The target is ribosomal RNA large subunit methyltransferase H.

Target sequence: MNISIISIGKLKEKYLKQGIAEYLKRLSAYAKVEVIELPDEKAPENLSEAEMLIVKEKEGIRILDKISDDTHVIALAIEGKQKSSEEFAVSLDRLATYGKSKVAFVIGGSLGLSSEVMKRSNESLSFSKMTLPHQLMRLVLLEQVYRAFRINRGEPYHK

Starting minibinder sequence: GLLKYLDAFDPDDANTFLEEAIIFHGNEDMAGTFARFMAVGMKGLAGDDESEESEDERRLSQLAYDFFKYAVKNGIPKENYRDAFKEFIEENQ

A model of the two together, with the target as the first chain:
Amino acid sequence: MNISIISIGKLKEKYLKQGIAEYLKRLSAYAKVEVIELPDEKAPENLSEAEMLIVKEKEGIRILDKISDDTHVIALAIEGKQKSSEEFAVSLDRLATYGKSKVAFVIGGSLGLSSEVMKRSNESLSFSKMTLPHQLMRLVLLEQVYRAFRINRGEPYHK
Amino acid sequence: GLLKYLDAFDPDDANTFLEEAIIFHGNEDMAGTFARFMAVGMKGLAGDDESEESEDERRLSQLAYDFFKYAVKNGIPKENYRDAFKEFIEENQ
């Protein structure tokens, strides 16, 4: 199983970069996992609704350019389906069992994902109804993916 | 002890992270996720990045998880989170 985490925006904080590196090292025992960091669209502070859509569309084009037709795409969105860690582990195991060799998780920038990215997505996922800073989403996702593999292997990690 | 990991974390960055993480104290899955992530990040900052999951990482994660609930229960002001966490580690490690 190949897992891609496609996210808009560069991490600035050293501890965030170190966290990503550690999770990728741990995940290598279970799957091929990569993080694809794409530049965000620079935008003025006082965006109209129309300007926000243009920013999202440009970021969305960058995301879609990294996705092949045969990839199963999971969008992280606040309106997505909420899952417990156990439910997420079951869903991930099912994708592997049914031969989905390529899975991509997609994380938008501060304005969220474009409608075209959502339309391409096969499903959407939410870890909380509360807004998370978009820079933390990829790390939360990495921990949840690692936890899911530990659950599916019956390994002590999940409380 | 475990204070070396917090000492490696810039105090302003640590406090900002705690502000975000503590919002989720009532959601066990998210609180656990943020606690583990904080421990992993601090371990990396302190240069202890060659081991897989370590005993120190597990202890830090549990302390962070417990602290999120403690901070809310005791009404710790958000600007004091990092310093309060330092004291919490000293008392509970």

All structures and binding changes here are computed predictions, not measurements.

The first mutant puts alanine in place of Glu50 and phenylalanine in place of Tyr65 in the starting binder, the initial template. Glu50, in a loop, grazes target Lys25, and Tyr65, in helix 4, has no lasting target contact. In our computational screen, the pair is predicted to weaken binding. The mutant cannot be placed reliably on the target, and the sparse original contacts do not explain the loss. The template stands.

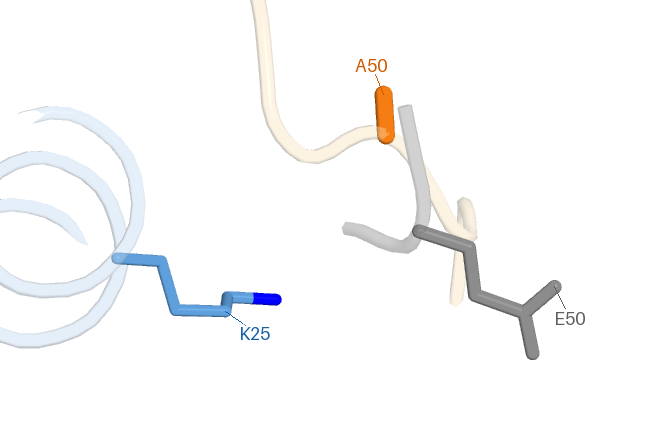
Alanine in place of binder Glu50 near target Lys25, with the old side chain gray, the new one orange and target residues blue. Each close-up shows one of several predicted models, with close polar atoms joined by dashes; the discussion ignores those that don't recur across predictions.

Next come histidine in place of Phe9 and methionine in place of Phe34. Loop residue Phe9 rests on target Tyr15, while Phe34, in helix 3, lies against target Leu132, Leu136 and Val140. This one is a drop, with far worse predicted binding. No dependable bound structure emerges. A more polar ring and a flexible chain may both fit these nonpolar surfaces poorly, but their effects cannot be separated.

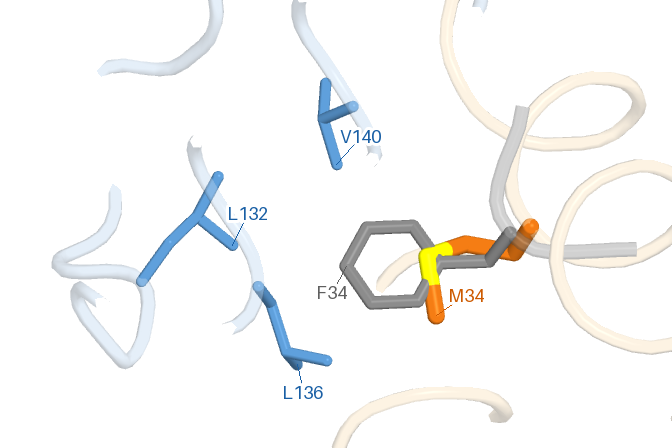
Methionine in place of binder Phe34, with target Leu132, Leu136 and Val140.

Asparagine in place of Phe24 is paired with tyrosine in place of Ser51. From helix 2, Phe24 covers target Met130 and Leu132; Ser51, in a loop, only brushes target Glu22 and Lys25. In simulations of the complex, the mutant is predicted to bind far less favorably than the template and is set aside. Its position on the target is uncertain. Trading a large hydrophobic ring for a small amide plausibly costs packing, though the added bulk at position 51 may contribute.

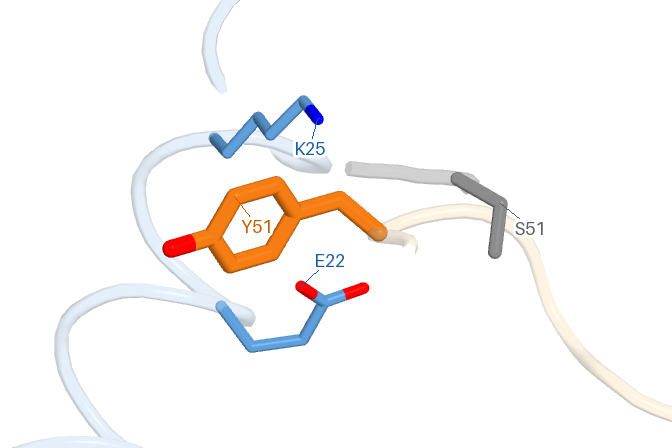
Tyrosine in place of binder Ser51, with target Glu22 and Lys25.

Another mutant has lysine in place of Arg36 and leucine in place of Glu57. Arg36, in helix 3, lies along target Glu143 and Tyr157, and Glu57, in helix 4, forms a salt bridge with target Arg26. Predicted affinity decreases sharply, so the template is unchanged. The new contacts cannot be read with confidence. Leucine cannot form a salt bridge, and lysine keeps arginine's charge without its broad, flat guanidinium group; either could matter.

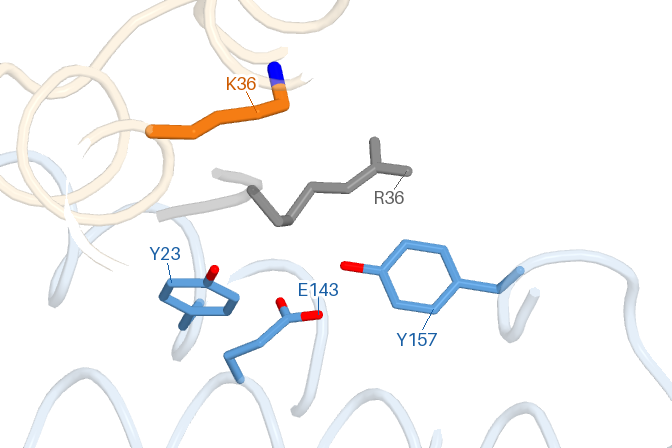
Lysine in place of binder Arg36, overlaid on the template's pose, with target Tyr23, Glu143 and Tyr157.

Tyrosine in place of Phe37 alters a helix 3 ring that meets target Tyr15, Leu16, Tyr23 and Leu139. Were the binder to take on this replacement, the expected result would be a loss of binding, and it is not kept. The model settles on no clear arrangement. Tyrosine adds only a hydroxyl, which suggests that this largely nonpolar site lacks either room or a hydrogen-bond partner for it.

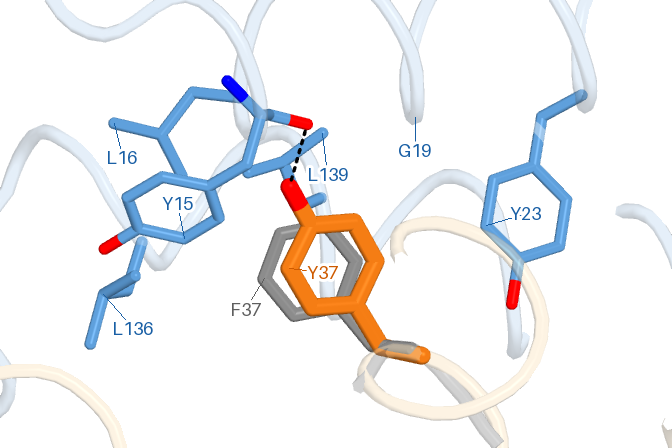
Tyrosine in place of binder Phe37, with target Tyr15, Leu16, Tyr23 and Leu139.

In helix 2, tyrosine goes in place of Asp13, whose negative charge sits near that of target Glu13. This binder should bind less avidly than the template, by prediction, and is dropped. Tyr13 reaches target Tyr15, but binder Phe9 loses that contact. Target Val140 exchanges binder Thr33 and Phe34 for Phe37, and binder Arg36 gains a salt bridge to target Glu143 while nearing the positive target Arg147. These shifts may outweigh any relief of repulsion at position 13.

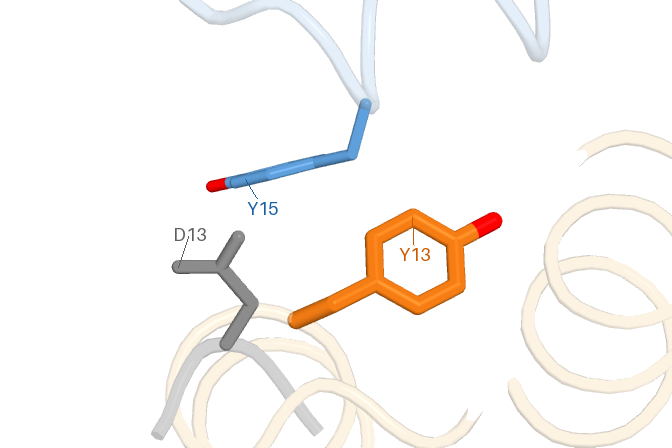
Tyrosine in place of binder Asp13 beside target Tyr15, with the old binder overlaid on the new pose.

Two helix 3 replacements follow, lysine in place of Thr33 and valine in place of Leu45. Thr33 sits against target Val140 and Glu143 and hydrogen-bonds to Gln144; Leu45 leans on target Lys14 and Tyr15. The screen predicts greatly weakened binding, and neither is kept. No trustworthy pose results. A long, charged lysine may not fit where threonine does, and valine may fall short of leucine's partners.

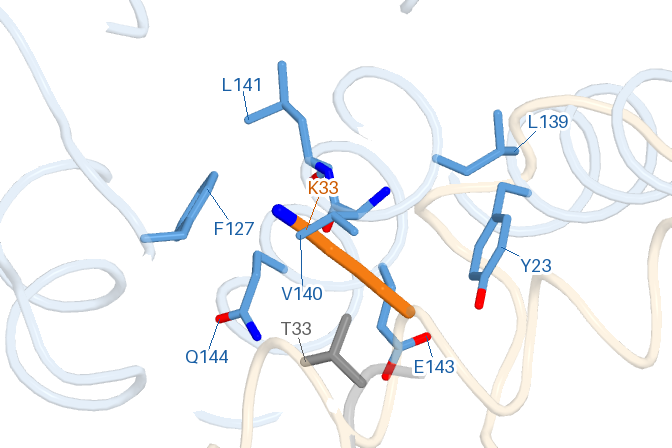
Lysine in place of binder Thr33, overlaid on the template's pose, with target residues including Val140, Glu143 and Gln144.

Isoleucine in place of Phe37 revisits the helix 3 contact with target Tyr15, Leu16, Tyr23 and Leu139. This one is a keeper, with far better predicted binding, and becomes the template. Ile37 retains target Leu139, adds Val140 and gives up the ring's other partners, while binder Phe17 gains target Leu136. Since tyrosine fares worse here, a compact aliphatic side chain probably lets the helix seat better than an aromatic ring does.

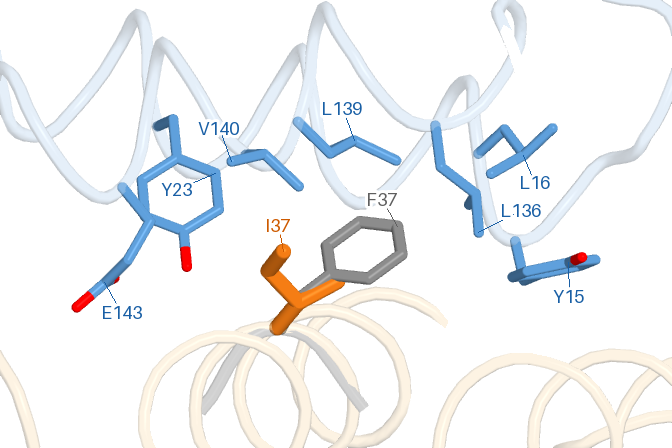
Isoleucine in place of binder Phe37, with target residues including Tyr15, Tyr23, Leu139 and Val140.

The next mutant carries lysine in place of Ile23 and glutamate in place of Asp29. Ile23, in helix 2, skims target Met130, and Asp29, in helix 3, has marginal contact with target Ser85 and Arg147. In simulations, the mutant is predicted to bind more favorably than the template, and both replacements carry forward. Glu29 rests on target Ser84 and hydrogen-bonds to the backbone and side chain of Ser85. Lys23 still only skims Met130, and binder Phe34 loses target Leu136. Glutamate's longer reach may help, but its effect is not isolated.

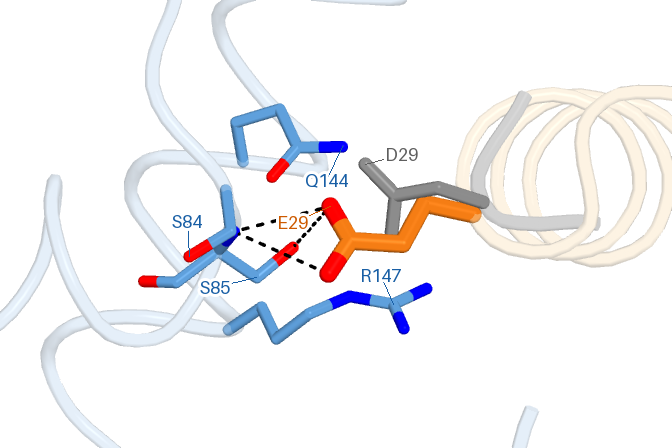
Glutamate in place of binder Asp29, with target Ser84, Ser85, Gln144 and Arg147.

Glutamine in place of Thr33 lengthens the helix 3 residue that contacts target Val140 and Glu143 and hydrogen-bonds to Gln144. Computed affinity decreases, so threonine stays. Gln33 keeps the hydrogen bond and lies against target Glu143 and Gln144, but leaves Val140. Binder Glu29 slips off target Ser84, while binder Lys43 gains target Glu22. The hydrogen bond alone seems insufficient; threonine's short, branched shape probably matters too.

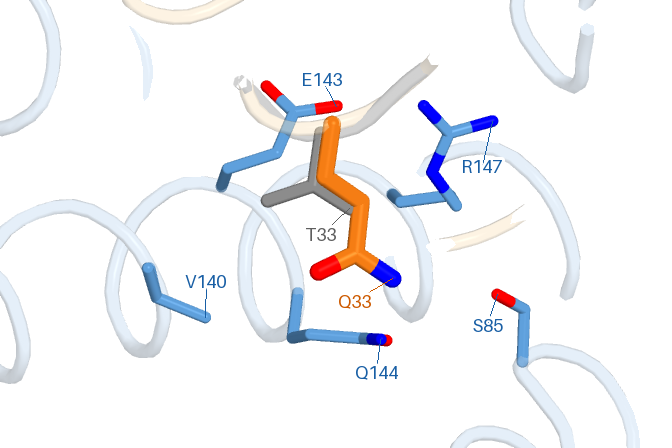
Glutamine in place of binder Thr33, with target residues including Val140, Glu143 and Gln144.

Leucine goes in place of both Arg36 and Gly41 in helix 3. In this template Arg36 contacts target Glu143, Tyr157 and Lys159 and hydrogen-bonds to the His158 backbone, while Gly41 scarcely meets target Tyr15 and Gly19. Were the binder to adopt both, the predicted result would be a large loss of binding, so the template stands. The bound geometry is unresolved. Losing arginine's reach and hydrogen bonding is a plausible cause, though this pair cannot assign blame.

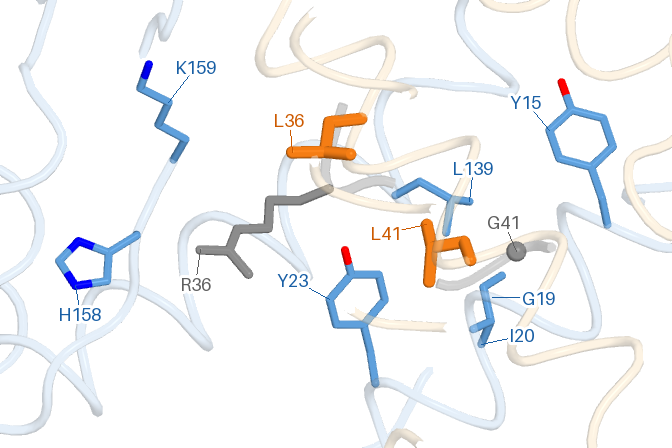
Leucines in place of binder Arg36 and Gly41, overlaid on the template's pose, with target residues including Tyr15, Gly19, His158 and Lys159.

Tyrosine in place of Gly32 adds a ring where helix 3 lightly touches target Arg147 and Lys159. This binder is expected to bind about as avidly as the template, which is retained. Tyr32 lies against target Lys159, and the backbone of binder Gly44 gains a hydrogen bond to target Gln18. Lys159 ends the target chain and may be too mobile to reward the contact.

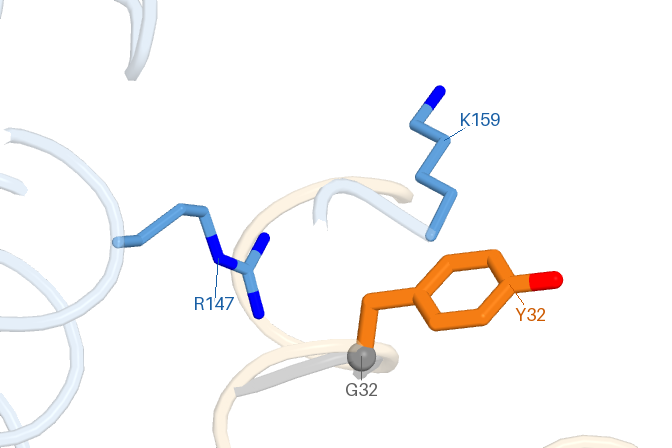
Tyrosine in place of binder Gly32, with target Arg147 and Lys159.

Valine in place of Lys23 comes with isoleucine in place of Asn27. Lys23, in helix 2, grazes target Met130, and loop residue Asn27 grazes target Ser128. Our screen predicts much weaker binding, and the pair is dropped. Val23 still grazes Met130, while Ile27 finds no stable partner. Binder Glu29 loses target Ser84 and the Ser85 backbone, and target Tyr15 engages binder Ala8 and Asp10 instead of Phe9. The loss may reflect this wider shift, since neither hydrophobic replacement gains packing of its own.

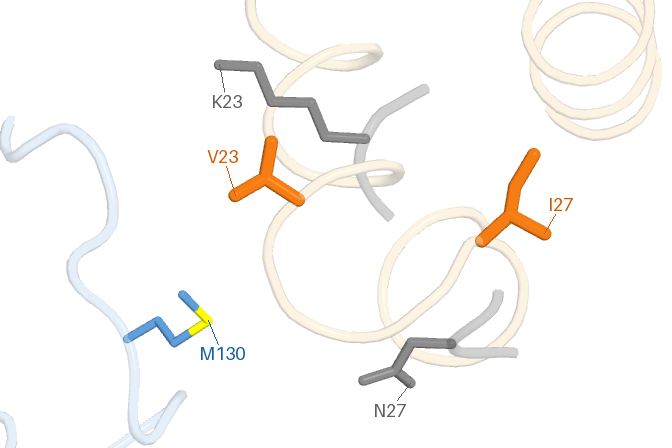
Valine in place of binder Lys23 and isoleucine in place of Asn27, with target Met130 and the old binder overlaid on the new pose.

Next are tyrosine in place of Phe9 and aspartate in place of Leu45. Both old residues, in a loop and helix 3 respectively, rest on target Tyr15, and Leu45 also meets target Lys14. This is a drop, with far worse modelled binding. Tyr9 keeps its contact, but Asp45 only brushes target Gln18. The lost leucine packing is the likelier cause, as a short, charged side chain covers an aromatic ring poorly, though neither replacement is tested alone.

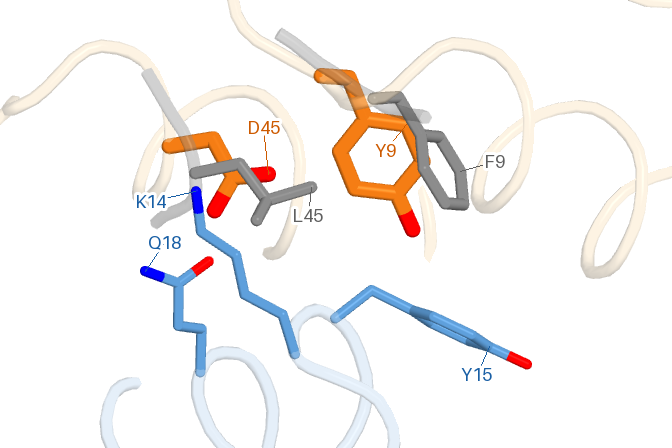
Tyrosine in place of binder Phe9 and aspartate in place of Leu45, with target Lys14, Tyr15 and Gln18.

Glutamine in place of Glu20 is combined with aspartate in place of Glu29. Glu20, in helix 2, lies on target Pro133 and Leu136; Glu29, in helix 3, engages target Ser84 and Ser85. In simulations, the mutant is predicted to bind about as favorably as the template, which stays. Gln20 keeps the same partners, suggesting that shape matters more than charge there. Asp29 retains only the hydrogen bond to the Ser85 backbone, so glutamate's extra contacts may be worth little, unless Gln20 compensates.

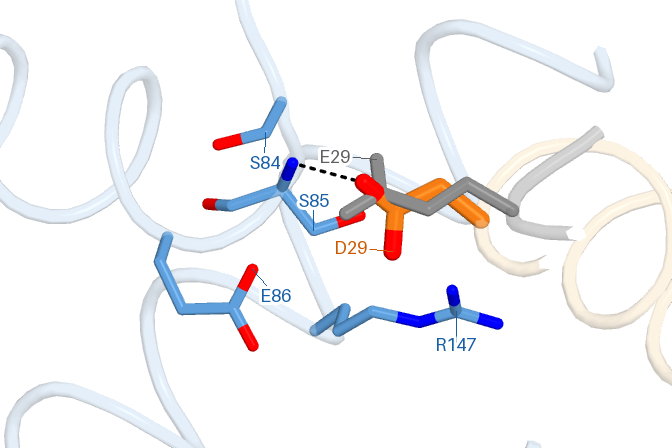
Aspartate in place of binder Glu29, with target Ser84, Ser85, Glu86 and Arg147.

Helix 3 now receives leucine in place of Gly41 and valine in place of Gly44. Gly41 hardly reaches target Tyr15 and Gly19, and Gly44 hardly reaches target Gln18. Predicted affinity increases, and this mutant becomes the template. Leu41 settles against target Tyr15, and Val44 against target Gln18 and Glu22. Binder Phe17 releases target Tyr15, and binder Leu45 releases target Lys14. The new side chains probably fill empty space and may steady the helix, though neither earns sole credit. Leu41 being tolerated here points to Arg36 removal as the trouble in the double-leucine mutant.

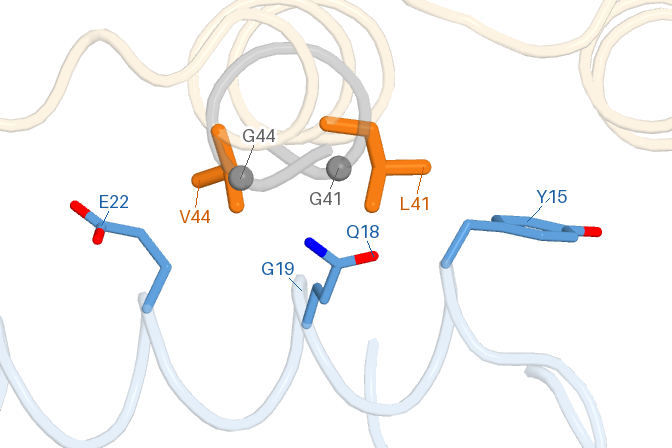
Leucine in place of binder Gly41 and valine in place of Gly44, with target Tyr15, Gln18, Gly19 and Glu22.

Methionine in place of Phe17 accompanies histidine in place of Glu52. Phe17, in helix 2, contacts target Leu136, and loop residue Glu52 skirts target Arg26 and Tyr146. Were the binder to take on both, essentially no change in binding would be expected, and neither is adopted. Met17 touches target Tyr15 as well as Leu136, while His52 stays at the fringe of Arg26. A flexible hydrophobic chain seems able to stand in for this ring.

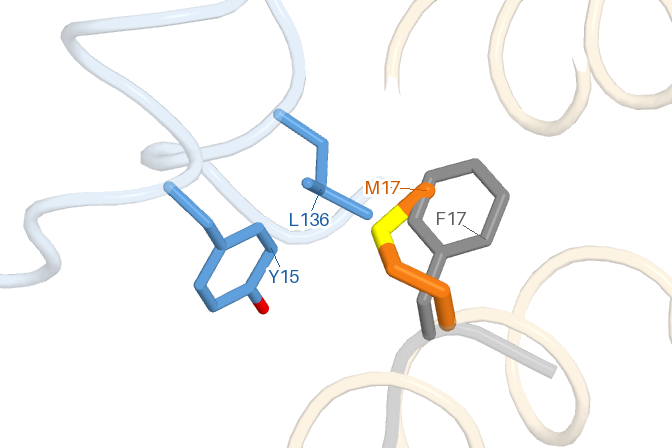
Methionine in place of binder Phe17, with target Tyr15 and Leu136.

Glutamate in place of Lys43 reverses a positive charge in helix 3 that lies near the likewise positive target Arg26. This binder is expected to bind far less avidly than the template, so lysine stays. No reliable complex is obtained, and the known contacts do not explain the result, since simple charge pairing would favor glutamate.

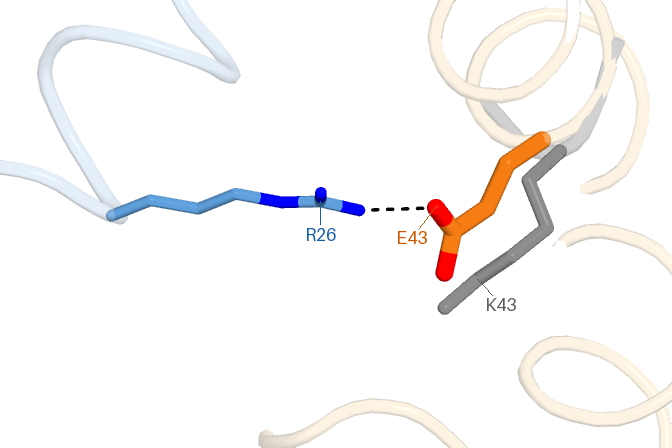
Glutamate in place of binder Lys43, with target Arg26.

The best design in the series carries Lys23, Glu29, Ile37, Leu41 and Val44. It is predicted to bind far better than the starting binder, and its interface is modelled with confidence.

Final sequence: GLLKYLDAFDPDDANTFLEEAIKFHGNEEMAGTFARIMAVLMKVLAGDDESEESEDERRLSQLAYDFFKYAVKNGIPKENYRDAFKEFIEENQ

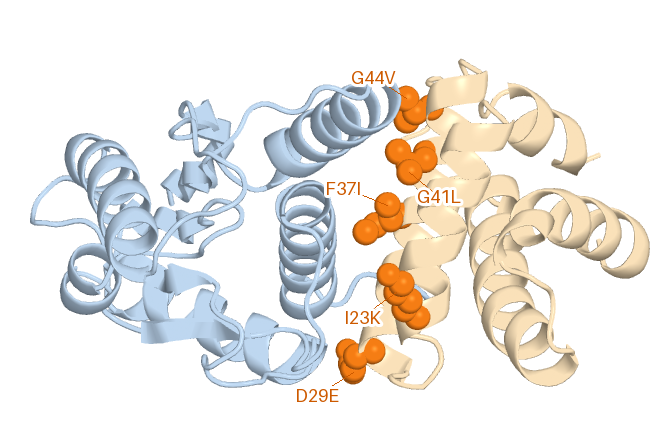
The whole final complex, with the target pale blue, the binder pale orange and side chains that differ from the start as orange spheres.

The predictions favor a hydrophobic face on binder helices 2 and 3, covering target Leu132, Leu136, Leu139 and Val140. The clearest preference is at binder position 37, where compact isoleucine outranks both aromatic residues. Phe24 and Phe34 appear worth keeping, although that evidence comes from paired replacements, while position 17 seems to accept phenylalanine or methionine. Along the target helix bearing Tyr15, Gln18 and Glu22, the favored binder offers nonpolar side chains: Phe9, Leu45, and Leu41 with Val44 instead of glycines.

Among the binder's polar residues, the predictions favor a short threonine at 33 for target Val140 and Gln144, and they support retaining an acidic residue at 29 for target Ser85, arginine at 36 for target Glu143 and Tyr157, and glutamate at 57 for target Arg26. They disfavor longer side chains at 33, tyrosine at 13 or 37, glutamate at 43, the hydrophobic pair at 23 and 27, and mutants that put small polar groups where large hydrophobic ones pack. Neither adding a peripheral contact nor removing an apparent charge repulsion is enough to ensure better predicted binding.